# A nanobody against a putative endonuclease

The surface this nanobody covers on its target, a putative endonuclease, is formed by two helices and an adjoining loop. It mixes hydrophobic side chains with polar groups and exposed backbone. Structures and binding outcomes alike are predictions drawn from computer models, not measurements.

Target sequence: MTRINVVPTTELTNKHLMAEYRELPRIFTEVKKKVINGISVNDLTQPEHYKMGQGHVMFFMSRCGWLIHRYVMLHDELIRRGYSLNDEMYTSIVNGVNDIPMEFMDWYEPTDSAMTINRARITDRLNN

Starting nanobody: EVQLVESGGGLVQAGGSLRLSCVASGINISNNRMAWYRQPPGNERDWVATIDSGITKYADSVKGRFTVSRDNAKNTLYLQMNSLEPEDTATYYCWDMFYAIWGQGTLVTVSS

Folding the sequences together gives this model.
């Protein structure tokens, strides 16, 4: 299961930060599969806003420009917290984004509403 | 050794212009997806622009004011910054996305 947080990386627990870092590249893989199958960004059926559950991953598939930025921020925060990360894997994932056409590389600005949704989910996971 | 070196930063008055350069050595950048990022004082890095061959994309905050380009003969990426605002004050970084390498950055300070 792939979940993308939109709050600043500093708000995440070590567990949530590492999980997002490991899971995020799966979205790049799914986009590449769509590209190979001839699917354009206009063929995507995306929710209009950030949401949990169904459509969560689909929301991000046109926003790979923000996703690669998010990936870099996750990497840098893990390093700042003292983790040793696999440099070859990081480089390979960043390099692999070059296979994603620019039409899928849109930016995204997390809204206050999106952050509220995300924080509520994070809080729920911590209490359970 | 692969290296990116940014230059051209400095102090400029609001409304002014600067051209940043990112000179690459050890690789040919003409076919690489390249980006400019900036880090305002006390903040995380922020995306500015991306270029892949002839296709460019820009952050909304700089669209119409900044232009990314590249000179293949000089193996150099450029960022032309016009109509600068104090909010553009940041250290600007060049990023080669193919090799996942950053330059060391060049400081731009926009005074009001």
């Amino acid at each position: 299961m792939t979940r993308i947080n939109v709050v600043p990386t500093t708000e995440l627990t070590n567990k949530h930060l590492m999980a997002e870092y490991r899971e995020l590249p799966r979205i790049f893989t799914e986009v590449k599969k769509k590209v190979i199958n001839g699917i354009s960004v206009n063929d995507l059926t995306q929710p209009e806003h950030y949401k949990m559950g169904q459509g969560h991953v689909m929301f991000f598939m046109s926003r790979c420009g923000w996703l690669i930025h998010r990936y870099v921020m996750l990497h840098d925060e893990l390093i700042r917290r003292g983790y040793s990360l696999n440099d070859e894997m990081y480089t390979s994932i960043v390099n692999g984004v070059n296979d994603i056409p620019m039409e899928f590389m849109d930016w995204y600005e997390p809204t206050d509403s999106a952050m509220t949704i995300n924080r509520a989910r994070i809080t729920d996971r911590l209490n359970n | 050794e692969v290296q990116l070196v940014e230059s051209g930063g400095g102090l400029v008055q609001a409304g002014g212009s600067l051209r940043l350069s990112c000179v690459a050595s050890g690789i040919n950048i003409s076919n690489n997806r390249m980006a400019w990022y900036r880090q305002p004082p006390g903040n995380e890095r922020d995306w500015v622009a991306t270029i892949d061959s002839g296709i460019t994309k820009y952050a909304d905050s700089v669209k119409g004011r900044f232009t990314v380009s590249r000179d293949n003969a000089k193996n150099t990426l450029y960022l032309q910054m016009n109509s600068l605002e104090p909010e553009d004050t940041a250290t600007y970084y060049c990023w080669d996305m193919f090799y996942a390498i950053w330059g060391q950055g060049t400081l731009v300070t926009v005074s009001s």

Numbering runs sequentially along each chain, not by an antibody scheme. At the outset, the binder's CDR1 and CDR2 face the target's loop around Met102, while CDR3 lies against the helices. Each design makes one substitution in the running best, initially the starting nanobody.

## Threonine 50 to isoleucine

Judged against the running best, the variant with threonine 50 changed to isoleucine has a predicted hold that is neither firmer nor looser. Both side chains rest against the target's Met102 from CDR2, and the binder's Trp102 gains contact with the target's Val72. Trading a hydroxyl for more hydrocarbon brings no clear benefit, so threonine stays.

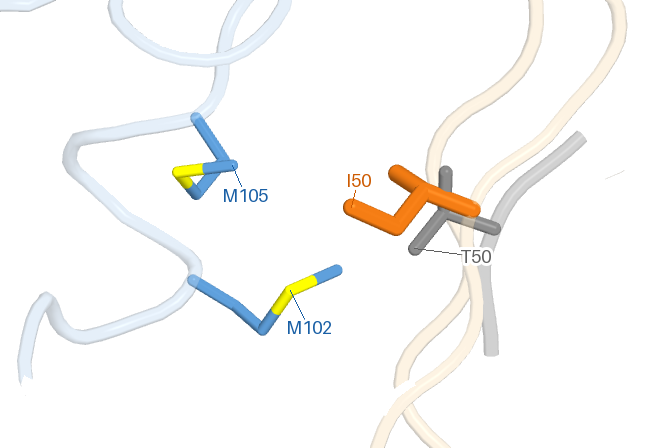
Threonine 50 to isoleucine beside the target's Met102 and Met105, with the old side chain gray, the new one orange and target residues blue. In every panel, a dashed line is a polar contact in that particular model; the text follows the consensus of the predictions, so the two can differ.

## Lysine 57 to tyrosine

Change lysine 57 to tyrosine and the nanobody ends up a much weaker predicted binder. In CDR2, the lysine lies against the target's Met102, hydrogen-bonds to its backbone and forms a salt bridge with the target's Asp106. The variant cannot be placed reliably, perhaps because a rigid ring fits poorly where a flexible chain lay. Lysine remains.

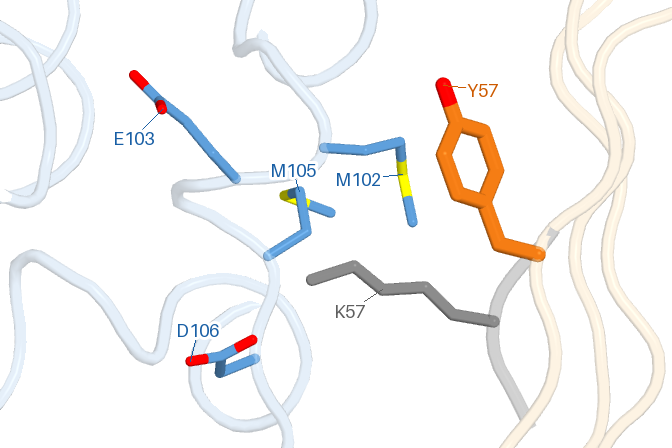
Lysine 57 to tyrosine, with the target's Met102, Glu103, Met105 and Asp106.

## Isoleucine 55 to serine

Against the target, isoleucine 55 to serine makes for a better predicted binder. The CDR2 isoleucine presses against the target's Met102, whereas serine only grazes it. Elsewhere, the binder's Asp46 comes near the target's Glu109, a pairing of like charges that would not be expected to help. The contacts do not explain the gain, though a smaller residue may relieve crowding. This design becomes the running best.

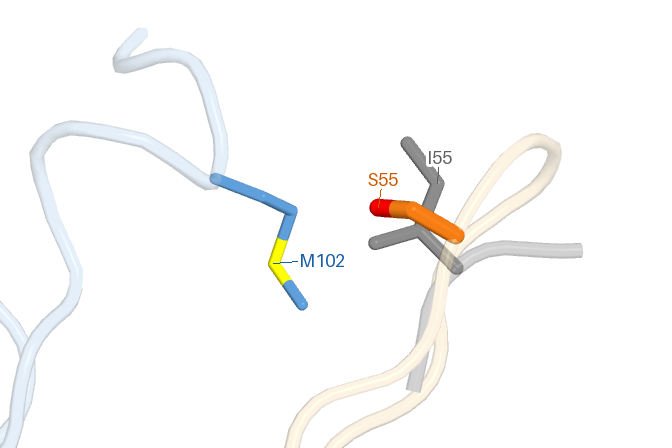
Isoleucine 55 to serine, next to the target's Met102.

## Threonine 56 to tryptophan

With threonine 56 changed to tryptophan, the modelled hold is looser than that of the running best. Old and new side chains alike only brush the target's Met102, so the large ring adds bulk to CDR2 without finding a partner. The cause of the loss is unclear, and threonine is retained.

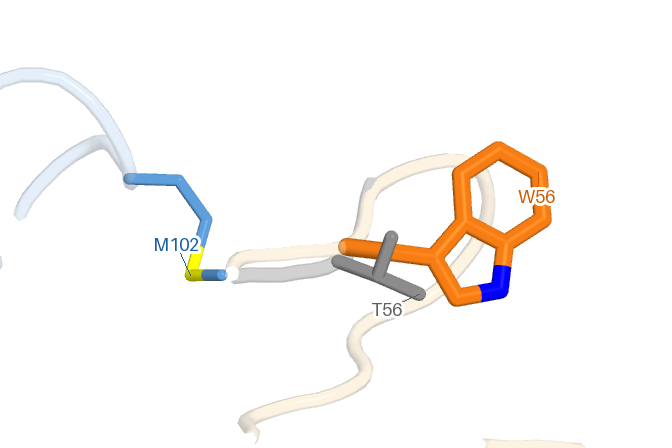
Threonine 56 to tryptophan, near the target's Met102.

## Lysine 57 to phenylalanine

Substituting lysine 57 to phenylalanine leaves a far weaker binder in the prediction. The lysine reaches the target's Met102, Met105 and Asp106, but the variant has no dependable binding arrangement. Phenylalanine lacks tyrosine's hydroxyl and also fares badly, which points to the ring as a shared difficulty. Lysine stays.

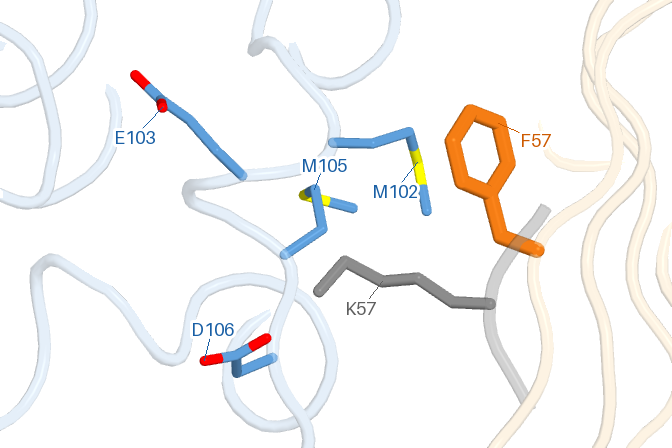
Lysine 57 to phenylalanine, with the target's Met102, Glu103, Met105 and Asp106.

## Arginine 33 to glutamine

Arginine 33 to glutamine makes for a much worse computed binder. From CDR1, arginine hydrogen-bonds to the backbone of the target's Val97 and Ile100 and lies against its Asn98 and Met102. Glutamine can donate hydrogen bonds too, but it is shorter and uncharged, and probably cannot span the same backbone groups. Its position on the target is uncertain, and arginine is kept.

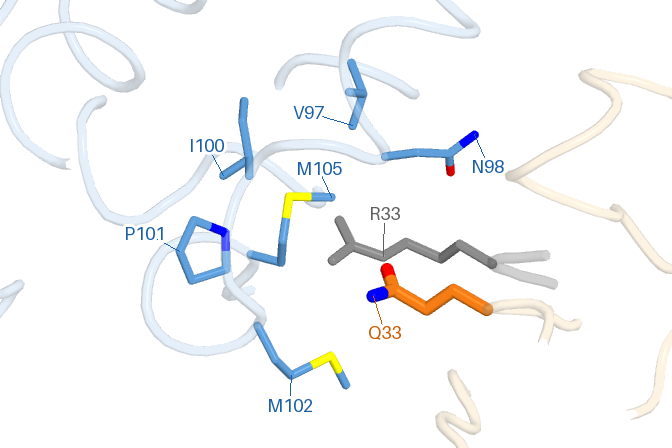
Arginine 33 to glutamine, among the target's Val97, Asn98, Ile100 and Met102.

## Serine 55 to tryptophan

Compared with the running best, serine 55 to tryptophan gives a far looser predicted hold. Serine sits at the fringe of the target's Met102, and with tryptophan no convincing complex emerges. Serine outperforms both isoleucine and tryptophan, suggesting that this spot has little room for bulk. Serine remains.

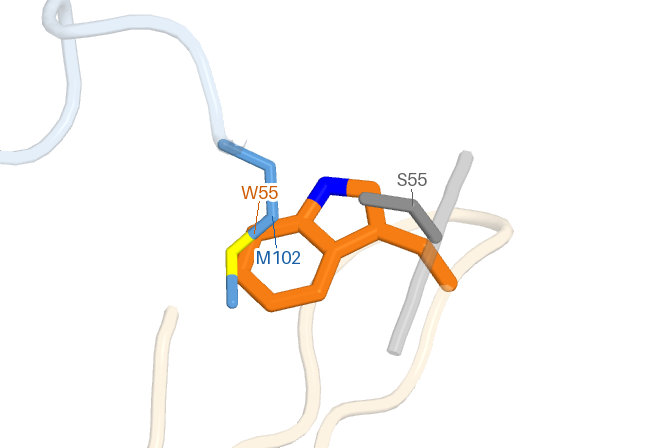
Serine 55 to tryptophan, beside the target's Met102.

## Phenylalanine 98 to lysine

Change phenylalanine 98 to lysine and predicted binding becomes much weaker. This CDR3 phenylalanine rests against the target's Asn95 and also hydrogen-bonds to it through the binder's backbone. Lysine loses that bond and only skims the target's Asn95 and Asn98, although the binder's Met97 gains contact with the target's Val97. The flat ring may help seat CDR3 on the helix, and it is retained.

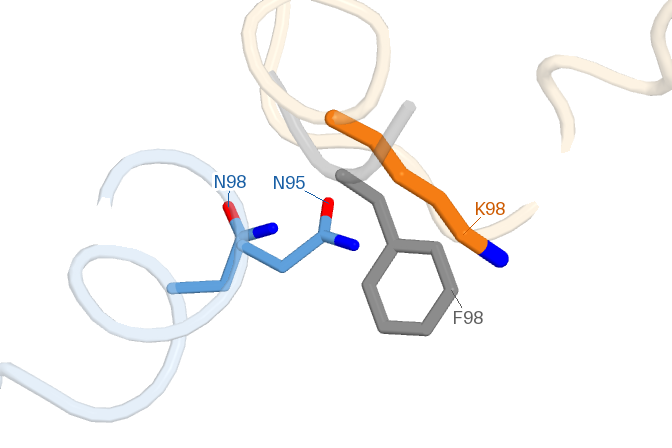
Phenylalanine 98 to lysine, with the target's Asn95 and Asn98.

## Asparagine 28 to aspartate

Asparagine 28 to aspartate yields a worse binder in the model. Neither residue makes lasting contact with the target from this CDR1 position, so the contacts offer no explanation. The added negative charge could act indirectly, for instance on loop shape. Asparagine stays.

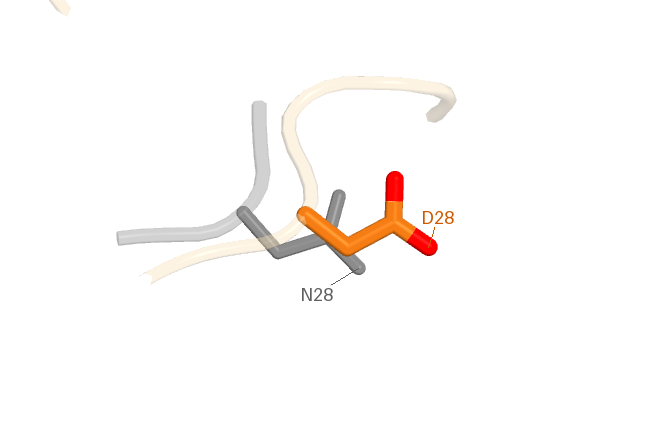
Asparagine 28 to aspartate, with no target residue close enough to be drawn.

## Methionine 97 to tyrosine

Set against the running best, methionine 97 to tyrosine gives a firmer predicted hold. The CDR3 methionine only lightly meets the target's Ile68, Val94, Asn95, Asn98 and Met105. Tyrosine settles against Ile68, and the binder's framework Trp102 gains contact with the target's His69 and Val72. A broad, rigid ring plausibly fits this hydrophobic helix face better than a flexible chain. This design, which also carries Ser55, becomes the running best.

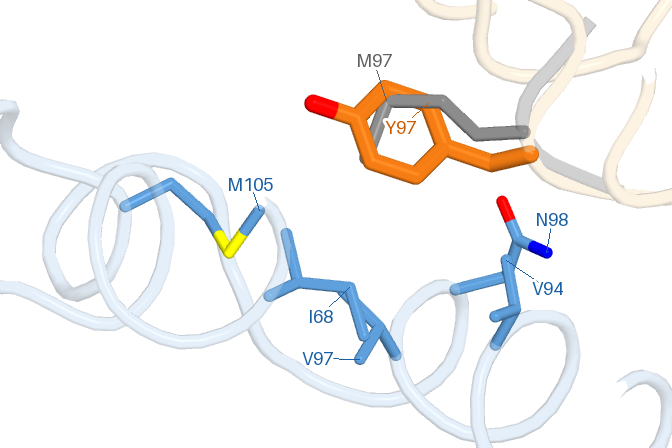
Methionine 97 to tyrosine, with the target's Ile68, Val94, Val97, Asn98 and Met105.

## Aspartate 52 to asparagine

Swap aspartate 52 to asparagine and the nanobody is expected to bind much more weakly. Both CDR2 residues contact the target's Met102, but the binder's Arg33 loses its contact with that methionine, and the binder's Trp102 leaves the target's His69. Because the shape hardly changes, charge or hydrogen bonding probably matters, perhaps in holding Arg33 in position. Aspartate is kept.

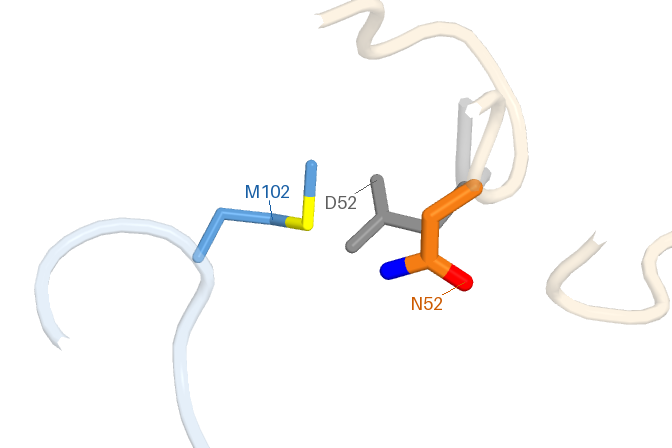
Aspartate 52 to asparagine, against the target's Met102.

## Arginine 33 to isoleucine

Against the target, arginine 33 to isoleucine makes for a far worse predicted binder. An isoleucine side chain might suit the target's Met102, but it cannot replace arginine's hydrogen bonds to the backbone of the target's Val97 and Ile100. The model finds no trustworthy placement, and arginine remains.

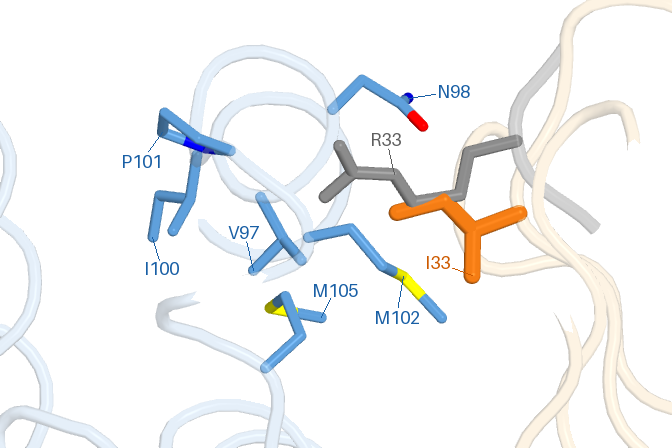
Arginine 33 to isoleucine, among the target's Val97, Asn98, Ile100 and Met102.

## Arginine 33 to serine

With arginine 33 changed to serine, the computed hold is much looser than the running best's. The binding geometry is again unresolved, and serine is probably too short to reach the backbone of the target's Val97 and Ile100. Amide, hydrophobic and small polar replacements all fall short, suggesting a need for arginine's length and guanidinium group. Arginine stays.

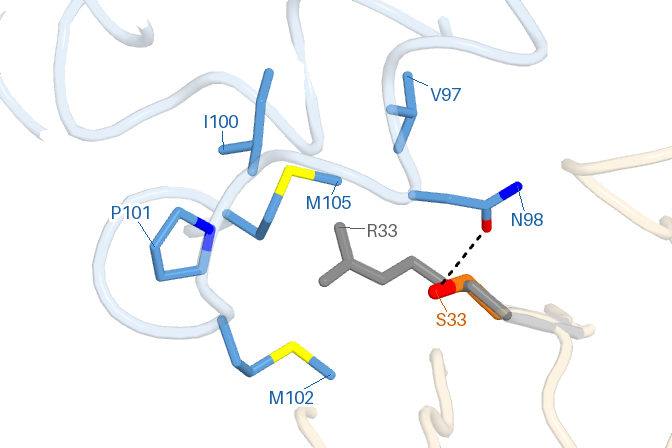
Arginine 33 to serine, with the target's Val97, Asn98, Ile100 and Met102.

## Threonine 50 to isoleucine, with Ser55 and Tyr97

Make the substitution threonine 50 to isoleucine in this background and the result is a weaker predicted binder. Contact with the target's Met102 persists, but the binder's Lys57 no longer lies snugly against the target's Met105 and Asp106, and the binder's Trp102 loses the target's His69. The extra bulk, neutral earlier, may now disturb contacts that the starting design lacks. Threonine is retained.

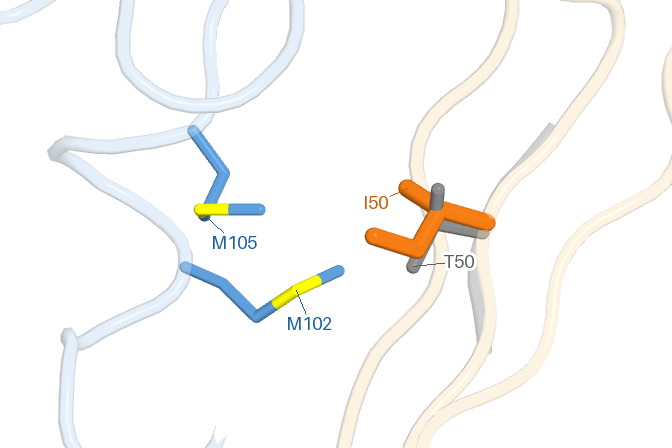
Threonine 50 to isoleucine, beside the target's Met102 and Met105.

## Lysine 57 to tyrosine, with Ser55 and Tyr97

Here, lysine 57 to tyrosine makes for a much worse modelled binder. Tyrosine rests on the target's Met102 but gives up the hydrogen bond to its backbone, the contact with the target's Met105 and the salt bridge to its Asp106. The binder's Trp102 also parts from the target's His69. A ring again seems ill suited to this site, and lysine remains.

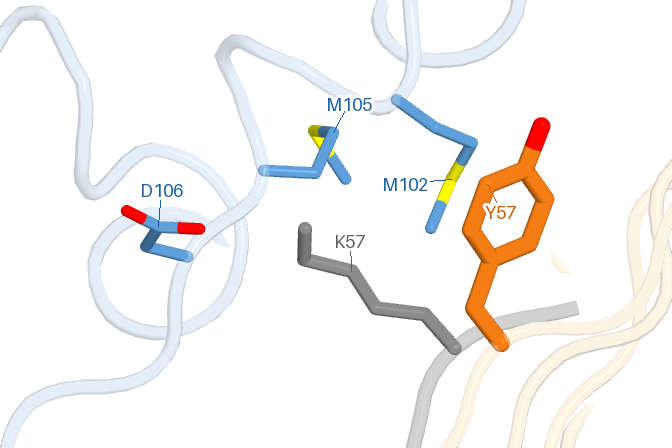
Lysine 57 to tyrosine, with the target's Met102, Met105 and Asp106.

## Lysine 57 to isoleucine

Judged against the running best, lysine 57 to isoleucine leaves the predicted hold about the same. The hydrogen bond and salt bridge disappear, but isoleucine nestles against the target's Met102 and Met105. The binder's Tyr97 gains contact with that same Met105, while its Trp102 loses the target's His69. Aliphatic packing apparently offsets the lost polar bonds, so the aromatic results cannot be blamed on lost charge alone. With no clear gain, lysine stays.

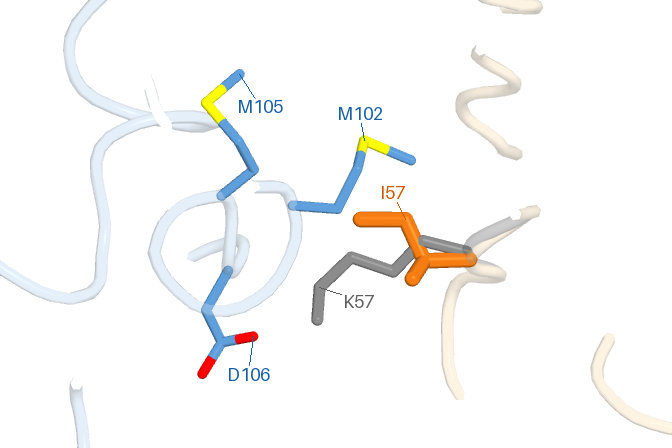
Lysine 57 to isoleucine, with the target's Met102, Met105 and Asp106.

## The resulting design

The best design overall carries isoleucine 55 to serine and methionine 97 to tyrosine. It is predicted to bind far better than the starting nanobody, and its interface is modelled with confidence.

Final sequence: EVQLVESGGGLVQAGGSLRLSCVASGINISNNRMAWYRQPPGNERDWVATIDSGSTKYADSVKGRFTVSRDNAKNTLYLQMNSLEPEDTATYYCWDYFYAIWGQGTLVTVSS

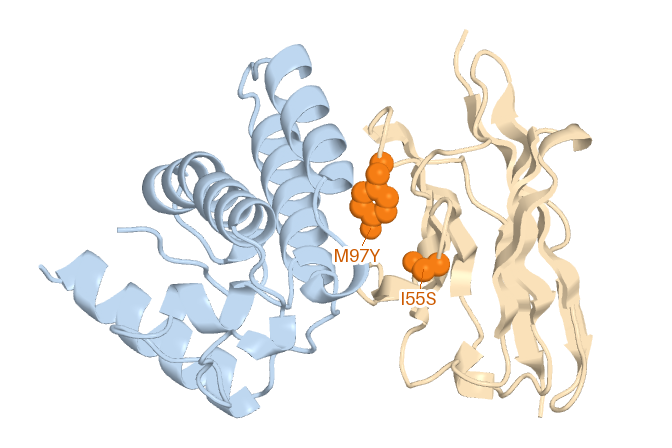
The whole final complex, with the target pale blue, the binder pale orange and the side chains that differ from the start as orange spheres.

## What this target wants from a binder

At the target's loop, the predictions favor a binder with Arg33 bonding to the backbone of the target's Val97 and Ile100, and with Asp52 and Thr50 beside the target's Met102. Binder position 55 does best small. Position 57 accepts either lysine, which pairs with the target's Asp106, or isoleucine, which leans on the target's methionines.

On the helices, they favor aromatic residues: the binder's Tyr97 against the target's Ile68, and its Phe98 against the target's Asn95. The binder's Trp95, Ala100 and Trp102 also cover these helices, and its Tyr37, Asp46 and Trp47 meet the target's Trp107, though none of these is tested by substitution.

In the binder, the predictions argue against replacing Arg33, neutralizing Asp52, or placing rings at 55, 56 or 57. They also disfavor lysine at 98, aspartate at 28 and, once Ser55 and Tyr97 are present, isoleucine at 50.